The nanobody in this design run covers a surface made mostly of beta strands on an LTD domain-containing protein from Massilia. The strands display aromatic and small hydrophobic side chains among polar ones, and a threonine-rich loop adjoins them.

Target sequence: MLKIVNVNNTGVLQSEHVFLAVQANCNLGDYLLTDSTYGSDDEPSNKLRHVFFFPKLEVKQGQYVVLWTQSGRYSAGATTTNQVQHNVYWGLKETVWNVNGDRAFLFTAPRAQRSSLTVGPKKR

Starting nanobody (VHH): QVQLVESGGGVVQPGRSLRLSCAASGSISSLLKMGWYRQAPGKQRELVASIFVKVDLPNYADSVKGRFTISRDNSKNTMYLQMNSLKPEDTAVYYCYAERQPGPRSLLLQFEQYWGQGTQVTVSS

Every structure and outcome here is a computational prediction, and nothing has been measured in an assay. Residues are numbered sequentially along each chain, without an antibody numbering scheme.

At the start, the binder's CDR1 loop touches target Phe19 and Tyr64, CDR2 lies around target Val5 and Ala21, and CDR3 reaches across to target Thr80 and Gln85. Each candidate is built from, and compared with, the best design so far, called the parent.

## Candidate 1: K54Y

Problem: Binder Lys54, in CDR2, rests against target Asn6 and hydrogen-bonds to it. What does K54Y do?

Solution: The mutation is predicted to be deleterious and is dropped. Tyr54 still touches Asn6 but makes no hydrogen bond, suggesting that a bulky, rigid ring is a poor match for this polar spot.

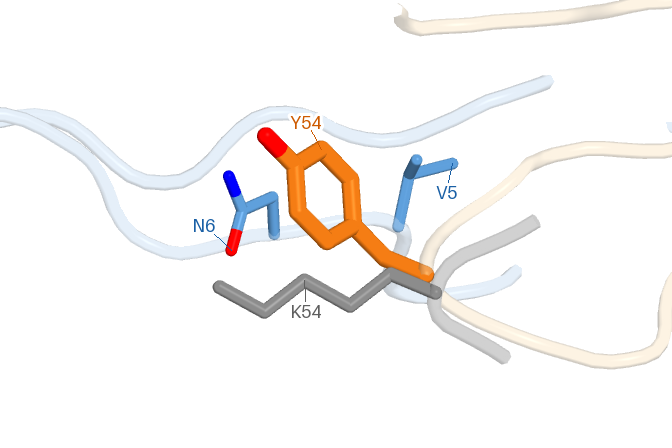
K54Y beside target Val5 and Asn6, with the old side chain in gray, the new one in orange and target residues in blue. Dashes in these pictures mark polar contacts in a single prediction; the description keeps to bonds found in a majority of the models.

## Candidate 2: F52W

Problem: Binder Phe52, in CDR2, sits on target Val5, Ala21 and Tyr64. How does the larger ring of F52W fare?

Solution: It is predicted to be neutral, so the parent stays. Trp52 keeps those partners and adds target Phe19, while binder Leu32 and Leu109 pick up target Asn6 and His17, respectively. This hydrophobic patch seems to accept a larger aromatic without rewarding it.

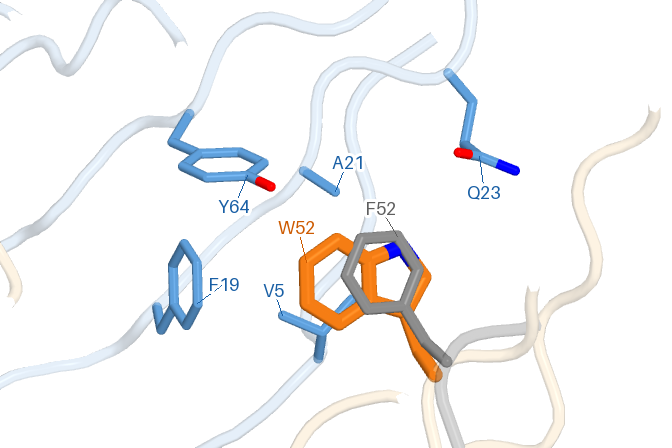
F52W among target Val5, Phe19, Ala21 and Tyr64.

## Candidate 3: L32Q+F111Y

Problem: Binder Leu32, in CDR1, touches target Phe19. Binder Phe111, in CDR3, contacts target Phe19, Tyr64, Thr79 and Thr81, with a backbone hydrogen bond to Thr80. What follows from L32Q+F111Y?

Solution: The pair outperforms the parent in silico and replaces it. Both residues stay against Phe19, and each gains a hydrogen bond: Gln32 to target Asn8, Tyr111 to target Gln85. Tyr111 leaves Thr81, and binder Leu109 loses its backbone bond to Gln85. Meanwhile binder Phe52, Glu99 and Leu109 gain contact with target Phe19, Tyr64 and Ala78, respectively. Adding polar bonds while preserving the packing probably helps, though neither mutation can be credited alone.

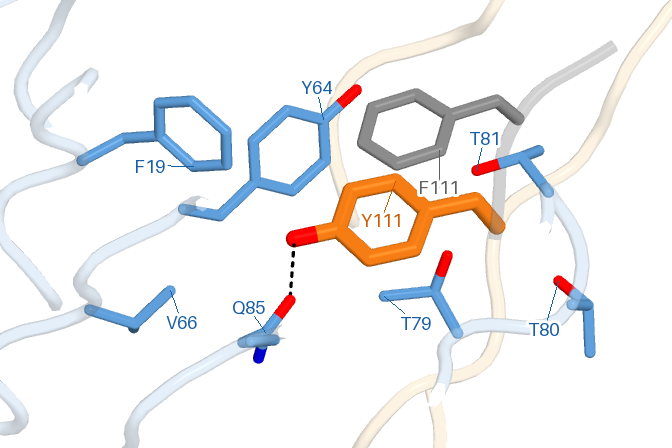
F111Y with target Phe19, Tyr64, Thr79, Thr80 and Gln85.

## Candidate 4: F52L

Problem: Binder Phe52 now spans target Val5, Phe19, Ala21 and Tyr64. What happens when F52L makes it aliphatic?

Solution: The candidate is far inferior by the score, and Phe52 stays. Leu52 reaches only Val5 and Tyr64. Binder Tyr111 also comes away from Phe19 and Tyr64, and binder Glu99 stops packing against Tyr64. New contacts with target Lys3 and Thr80 do not compensate. The ring appears both to cover the patch and to support neighboring CDR3 contacts.

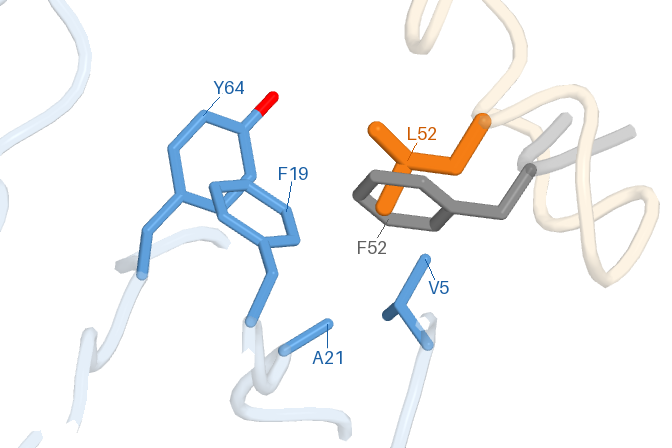
F52L against target Val5, Phe19, Ala21 and Tyr64.

## Candidate 5: L57W

Problem: Binder Leu57, in CDR2, lies against target Lys3 and Gln23. What is the effect of L57W?

Solution: It is predicted to be harmful and is set aside. Trp57 keeps both partners and adds target Val5 and Ala21, so the contacts alone do not explain the result. One possibility is that it crowds the patch binder Phe52 already occupies.

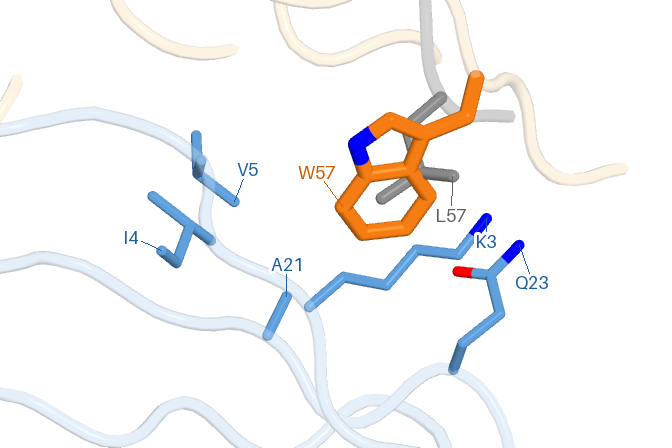
L57W near target Lys3, Val5, Ala21 and Gln23.

## Candidate 6: L109I

Problem: In the parent, CDR3 residue Leu109 lies along target Gly77, Ala78, Thr79 and Gln85, and its backbone hydrogen-bonds to that of target Thr80. How does L109I compare?

Solution: This candidate underperforms in silico, leaving the parent in place. Ile109 preserves the backbone bond but loses Ala78. Branching closer to the backbone may keep it from lying as snugly along the strand.

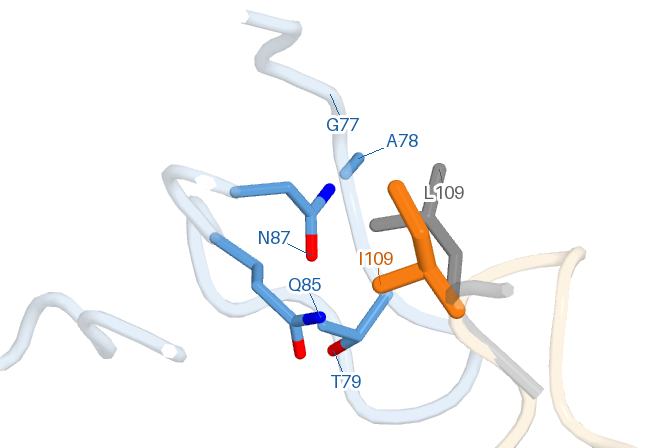
L109I alongside target Gly77, Ala78, Thr79 and Gln85.

## Candidate 7: L57I

Problem: L57I makes the same swap at binder Leu57, next to target Lys3 and Gln23. What does it do here?

Solution: The change is predicted to be harmless, but it offers no gain and is not kept. Ile57 touches the same residues, so the branching of the side chain seems to matter little against these flexible partners.

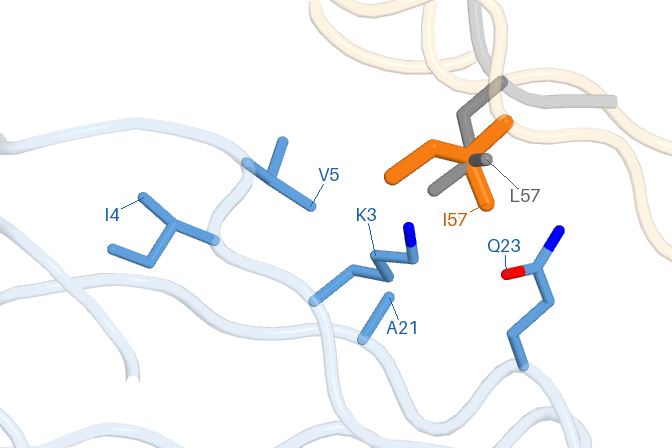
L57I near target Lys3 and Gln23.

## Candidate 8: F52V+L108N

Problem: Binder Phe52 covers target Val5, Phe19, Ala21 and Tyr64, while Leu108 in CDR3 leans on target Trp68. What comes of F52V+L108N?

Solution: The pair is predicted to be strongly deleterious and is discarded. Val52 retains only Val5 and Tyr64, and Asn108 finds no lasting partner. The binder shifts: its Lys33 gains contacts with target Tyr64 and Thr81, but its Leu57 leaves Lys3 and its Glu99 leaves Tyr64. Losing the ring is a plausible cause, given F52L, although L108N may contribute.

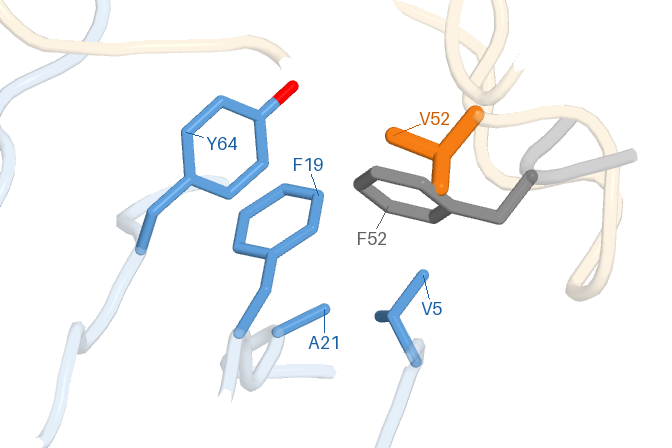
F52V against target Val5, Phe19, Ala21 and Tyr64.

## Candidate 9: E99Y

Problem: Binder Glu99, in CDR3, presses against target Tyr64 and hydrogen-bonds to it. How does the design respond to E99Y?

Solution: It underperforms by a wide margin in silico, so Glu99 remains. The binder cannot be placed reliably on the target, which leaves no new contacts to interpret. A carboxylate is a good acceptor for a tyrosine hydroxyl, and a large ring may both disrupt that bond and crowd the interface.

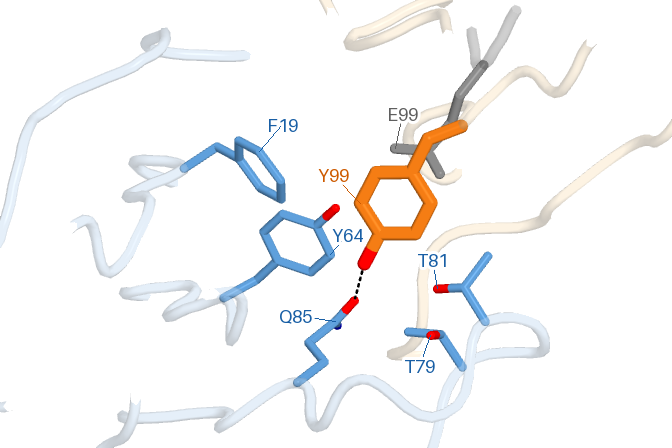
E99Y with target Phe19, Tyr64, Thr79 and Thr81.

## Candidate 10: L109Y

Problem: Binder Leu109 contacts target Gly77, Ala78, Thr79 and Gln85. What happens when L109Y puts a ring there?

Solution: The mutation is predicted to be beneficial, and this candidate becomes the parent. Tyr109 trades Thr79 for target Ala76 and keeps the backbone bond to Thr80. It also hydrogen-bonds to target Asn87 and the backbone of Gly77. Glycine and alanine leave a strand relatively exposed, which probably lets a flat ring settle close to it.

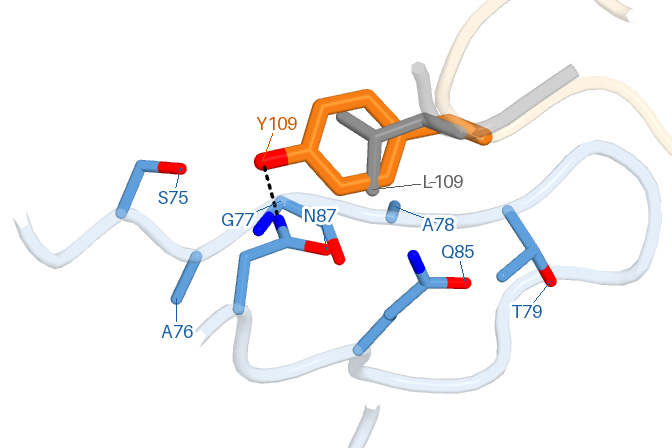
L109Y alongside target Ala76, Gly77, Ala78, Gln85 and Asn87.

## Candidate 11: L107P

Problem: Binder Leu107, in CDR3, has no persistent contact with the target in this parent. Does L107P, which restricts the backbone, make a difference?

Solution: The two designs are about level by the score, and Leu107 stays. Pro107 does not engage the target either, and the loop apparently accommodates it.

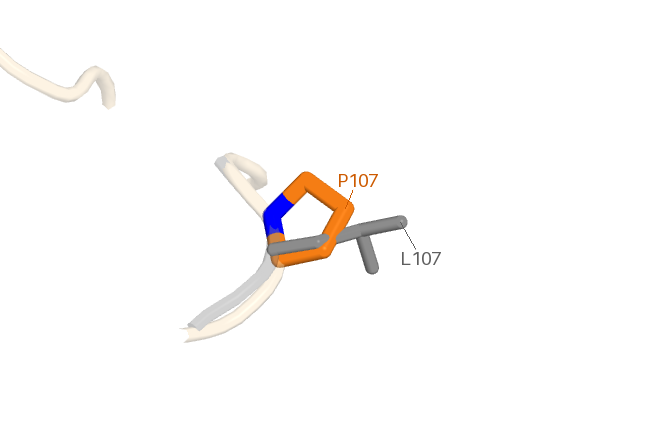
L107P, with no target residue near enough to be drawn.

## Candidate 12: Y109F+Q113R

Problem: Binder Tyr109 hydrogen-bonds to target Gly77 and Asn87, while Gln113, in CDR3, only grazes target Thr80 and Thr81. What does Y109F+Q113R do?

Solution: The pair is predicted to be neutral and is not carried forward. Phe109 loses those two bonds but still covers target Ala76 through Ala78, and Arg113 rests on Thr81. Binder Gln32 and Gln101 pick up target Asn8, and binder Pro102 bonds through its backbone to target Asn9. The ring may matter more than its hydroxyl, though these gains could mask a loss.

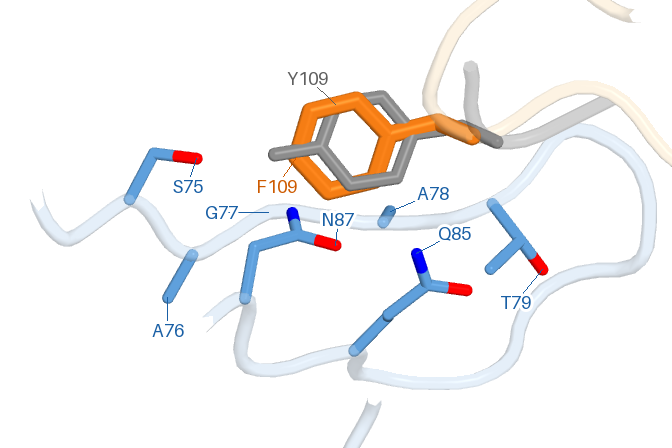
Y109F alongside target Ala76, Gly77, Ala78, Gln85 and Asn87.

## Candidate 13: K54S+Q110E

Problem: Binder Lys54 now simply touches target Asn6, and Gln110, in CDR3, sits against target Thr80. How does K54S+Q110E fare?

Solution: Together the mutations are predicted to be harmless, and the parent is retained. Ser54 hydrogen-bonds to the backbone of target Val5, while Glu110 hardly reaches Thr80. Small gains and losses may cancel, or neither original side chain may contribute much.

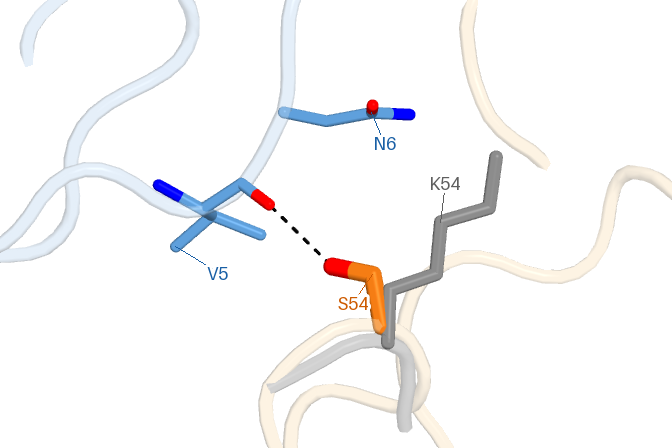
K54S beside target Val5 and Asn6.

## Candidate 14: Q113R

Problem: Binder Gln113 skims target Thr80 and Thr81. What does Q113R do by itself?

Solution: It roughly matches the parent in silico and is not adopted. Arg113 contacts Thr81 and hydrogen-bonds to the Thr80 backbone, and binder Gln101 gains target Asn8. Such peripheral contacts may be worth little in competition with water. The result also suggests that arginine is not hiding a large cost of Y109F in candidate 12.

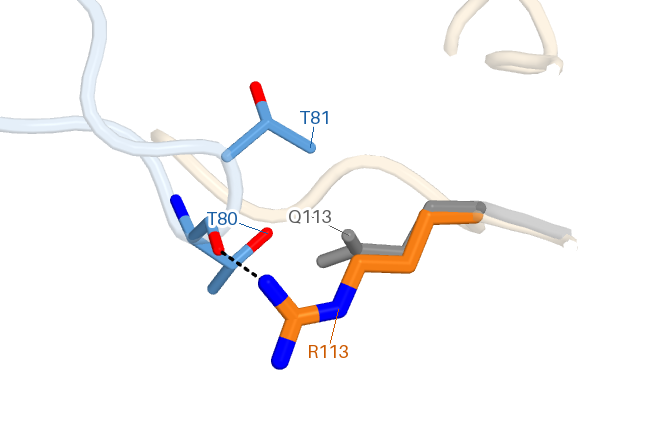
Q113R next to target Thr80 and Thr81.

## Candidate 15: F52I+L108D

Problem: Binder Phe52 bridges target Val5, Phe19, Ala21 and Tyr64, whereas binder Leu108 now only brushes target Trp68, Gln85 and Asn87. What results from F52I+L108D?

Solution: The combination is predicted to be very harmful and is dropped. No dependable model of the complex emerges. The result fits the other candidates that lack an aromatic at position 52, but a cost from the new charge at 108 cannot be excluded.

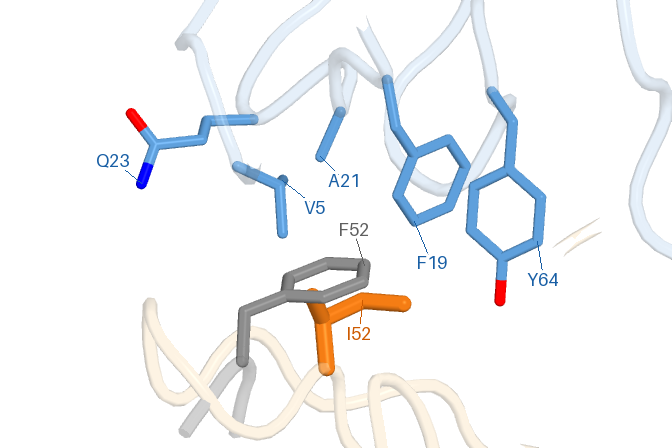
F52I among target Val5, Phe19, Ala21 and Tyr64.

## Candidate 16: Y109H

Problem: Binder Tyr109 covers target Ala76, Gly77, Ala78 and Gln85 and bonds to Gly77 and Asn87. How does the different ring of Y109H compare?

Solution: Histidine is inferior by the score, so tyrosine stays. His109 keeps the backbone bond to target Thr80 but otherwise touches only Thr79. A smaller, more polar ring seems unable to cover the strand as tyrosine and phenylalanine do.

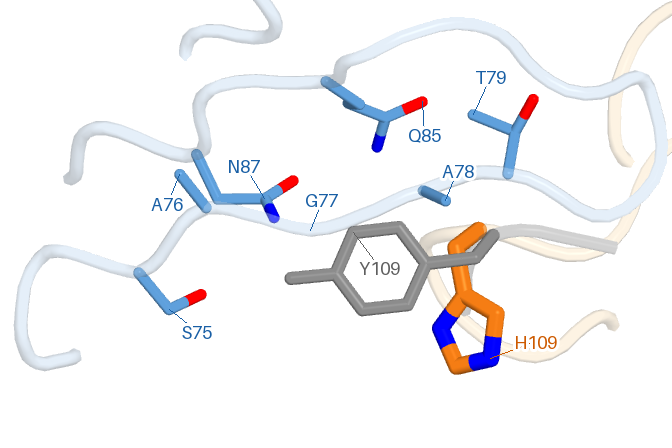
Y109H alongside target Ala76, Gly77, Ala78, Thr79 and Asn87.

## Candidate 17: L108Y+Y109S

Problem: Binder Leu108 lightly touches target Trp68, Gln85 and Asn87, and binder Tyr109 lies over target Ala76 through Ala78. What if L108Y+Y109S moves the tyrosine one position earlier?

Solution: The move is predicted to be deleterious and is not kept. Tyr108 meets Trp68, hydrogen-bonds to target Gln70 and makes a backbone bond to Gln85. Ser109 holds only target Thr79 and Thr80, and binder Gly103 loses its bond to target Asn9. The new contacts probably fail to repay the uncovering of the strand, though the two effects are not separated.

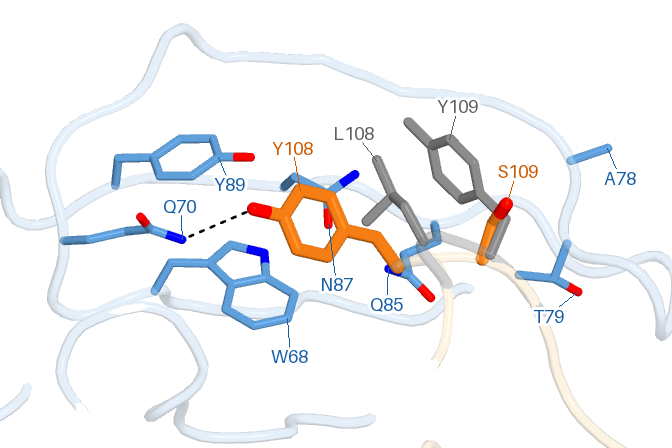
L108Y+Y109S with target Trp68, Gln70, Thr79 and Gln85.

## Candidate 18: Y97R+G103R

Problem: In the binder's CDR3, Tyr97 just reaches target Thr81, and the Gly103 backbone hydrogen-bonds to target Asn9. What is the effect of Y97R+G103R?

Solution: It is predicted to be neutral, and the parent stands. Arg97 settles against Thr81, while Arg103 loses the bond to Asn9. The backbone of binder Pro102 bonds to Asn9 instead, and binder Gln32 and Gln101 engage target Asn8. This polar edge appears to allow several comparable arrangements.

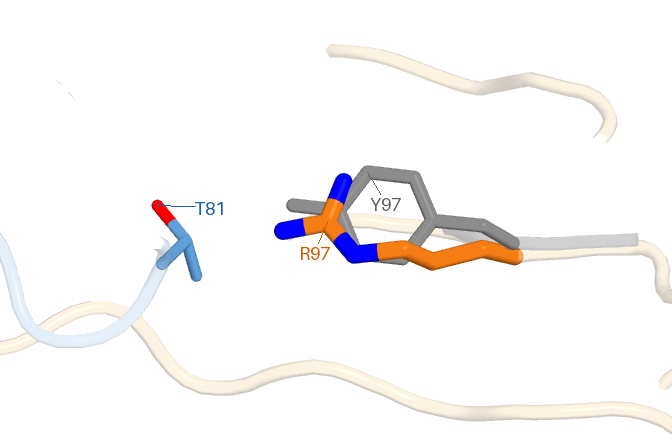
Y97R next to target Thr81.

## What this target wants

The best design is candidate 10, which carries L32Q+L109Y+F111Y and is far superior to the starting nanobody by the score. Its interface is predicted with confidence.

Final sequence: QVQLVESGGGVVQPGRSLRLSCAASGSISSLQKMGWYRQAPGKQRELVASIFVKVDLPNYADSVKGRFTISRDNSKNTMYLQMNSLKPEDTAVYYCYAERQPGPRSLLYQYEQYWGQGTQVTVSS

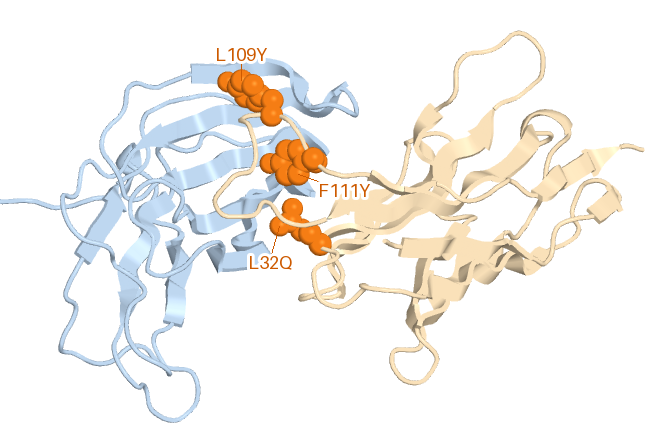
The whole final complex, with the target in pale blue, the binder in pale orange and the side chains that differ from the start as orange spheres.

The predictions favor aromatic cover in two places. The first is the target's hydrophobic patch of Val5, Phe19, Ala21 and Tyr64, where phenylalanine or tryptophan at binder position 52 serves about equally. The second is the target strand from Ala76 to Ala78, where binder position 109 favors tyrosine, with phenylalanine apparently comparable.

Around these rings, the predictions favor side chains that combine packing with hydrogen bonding. Binder Glu99 pairs with target Tyr64, as does binder Lys33. Binder Tyr111 rests on target Phe19 and Tyr64 while bonding to Gln85, although its benefit is seen only together with Gln32. The backbone at binder positions 109 and 111 holds target Thr80. Binder position 57 suits a medium aliphatic residue, and positions 97, 103, 107, 110 and 113 tolerate the mutations tried without gaining from them.

The changes to avoid, by these predictions, are aliphatic residues at binder position 52, smaller or beta-branched ones at 109, and bulky rings at 54, 57 or especially 99.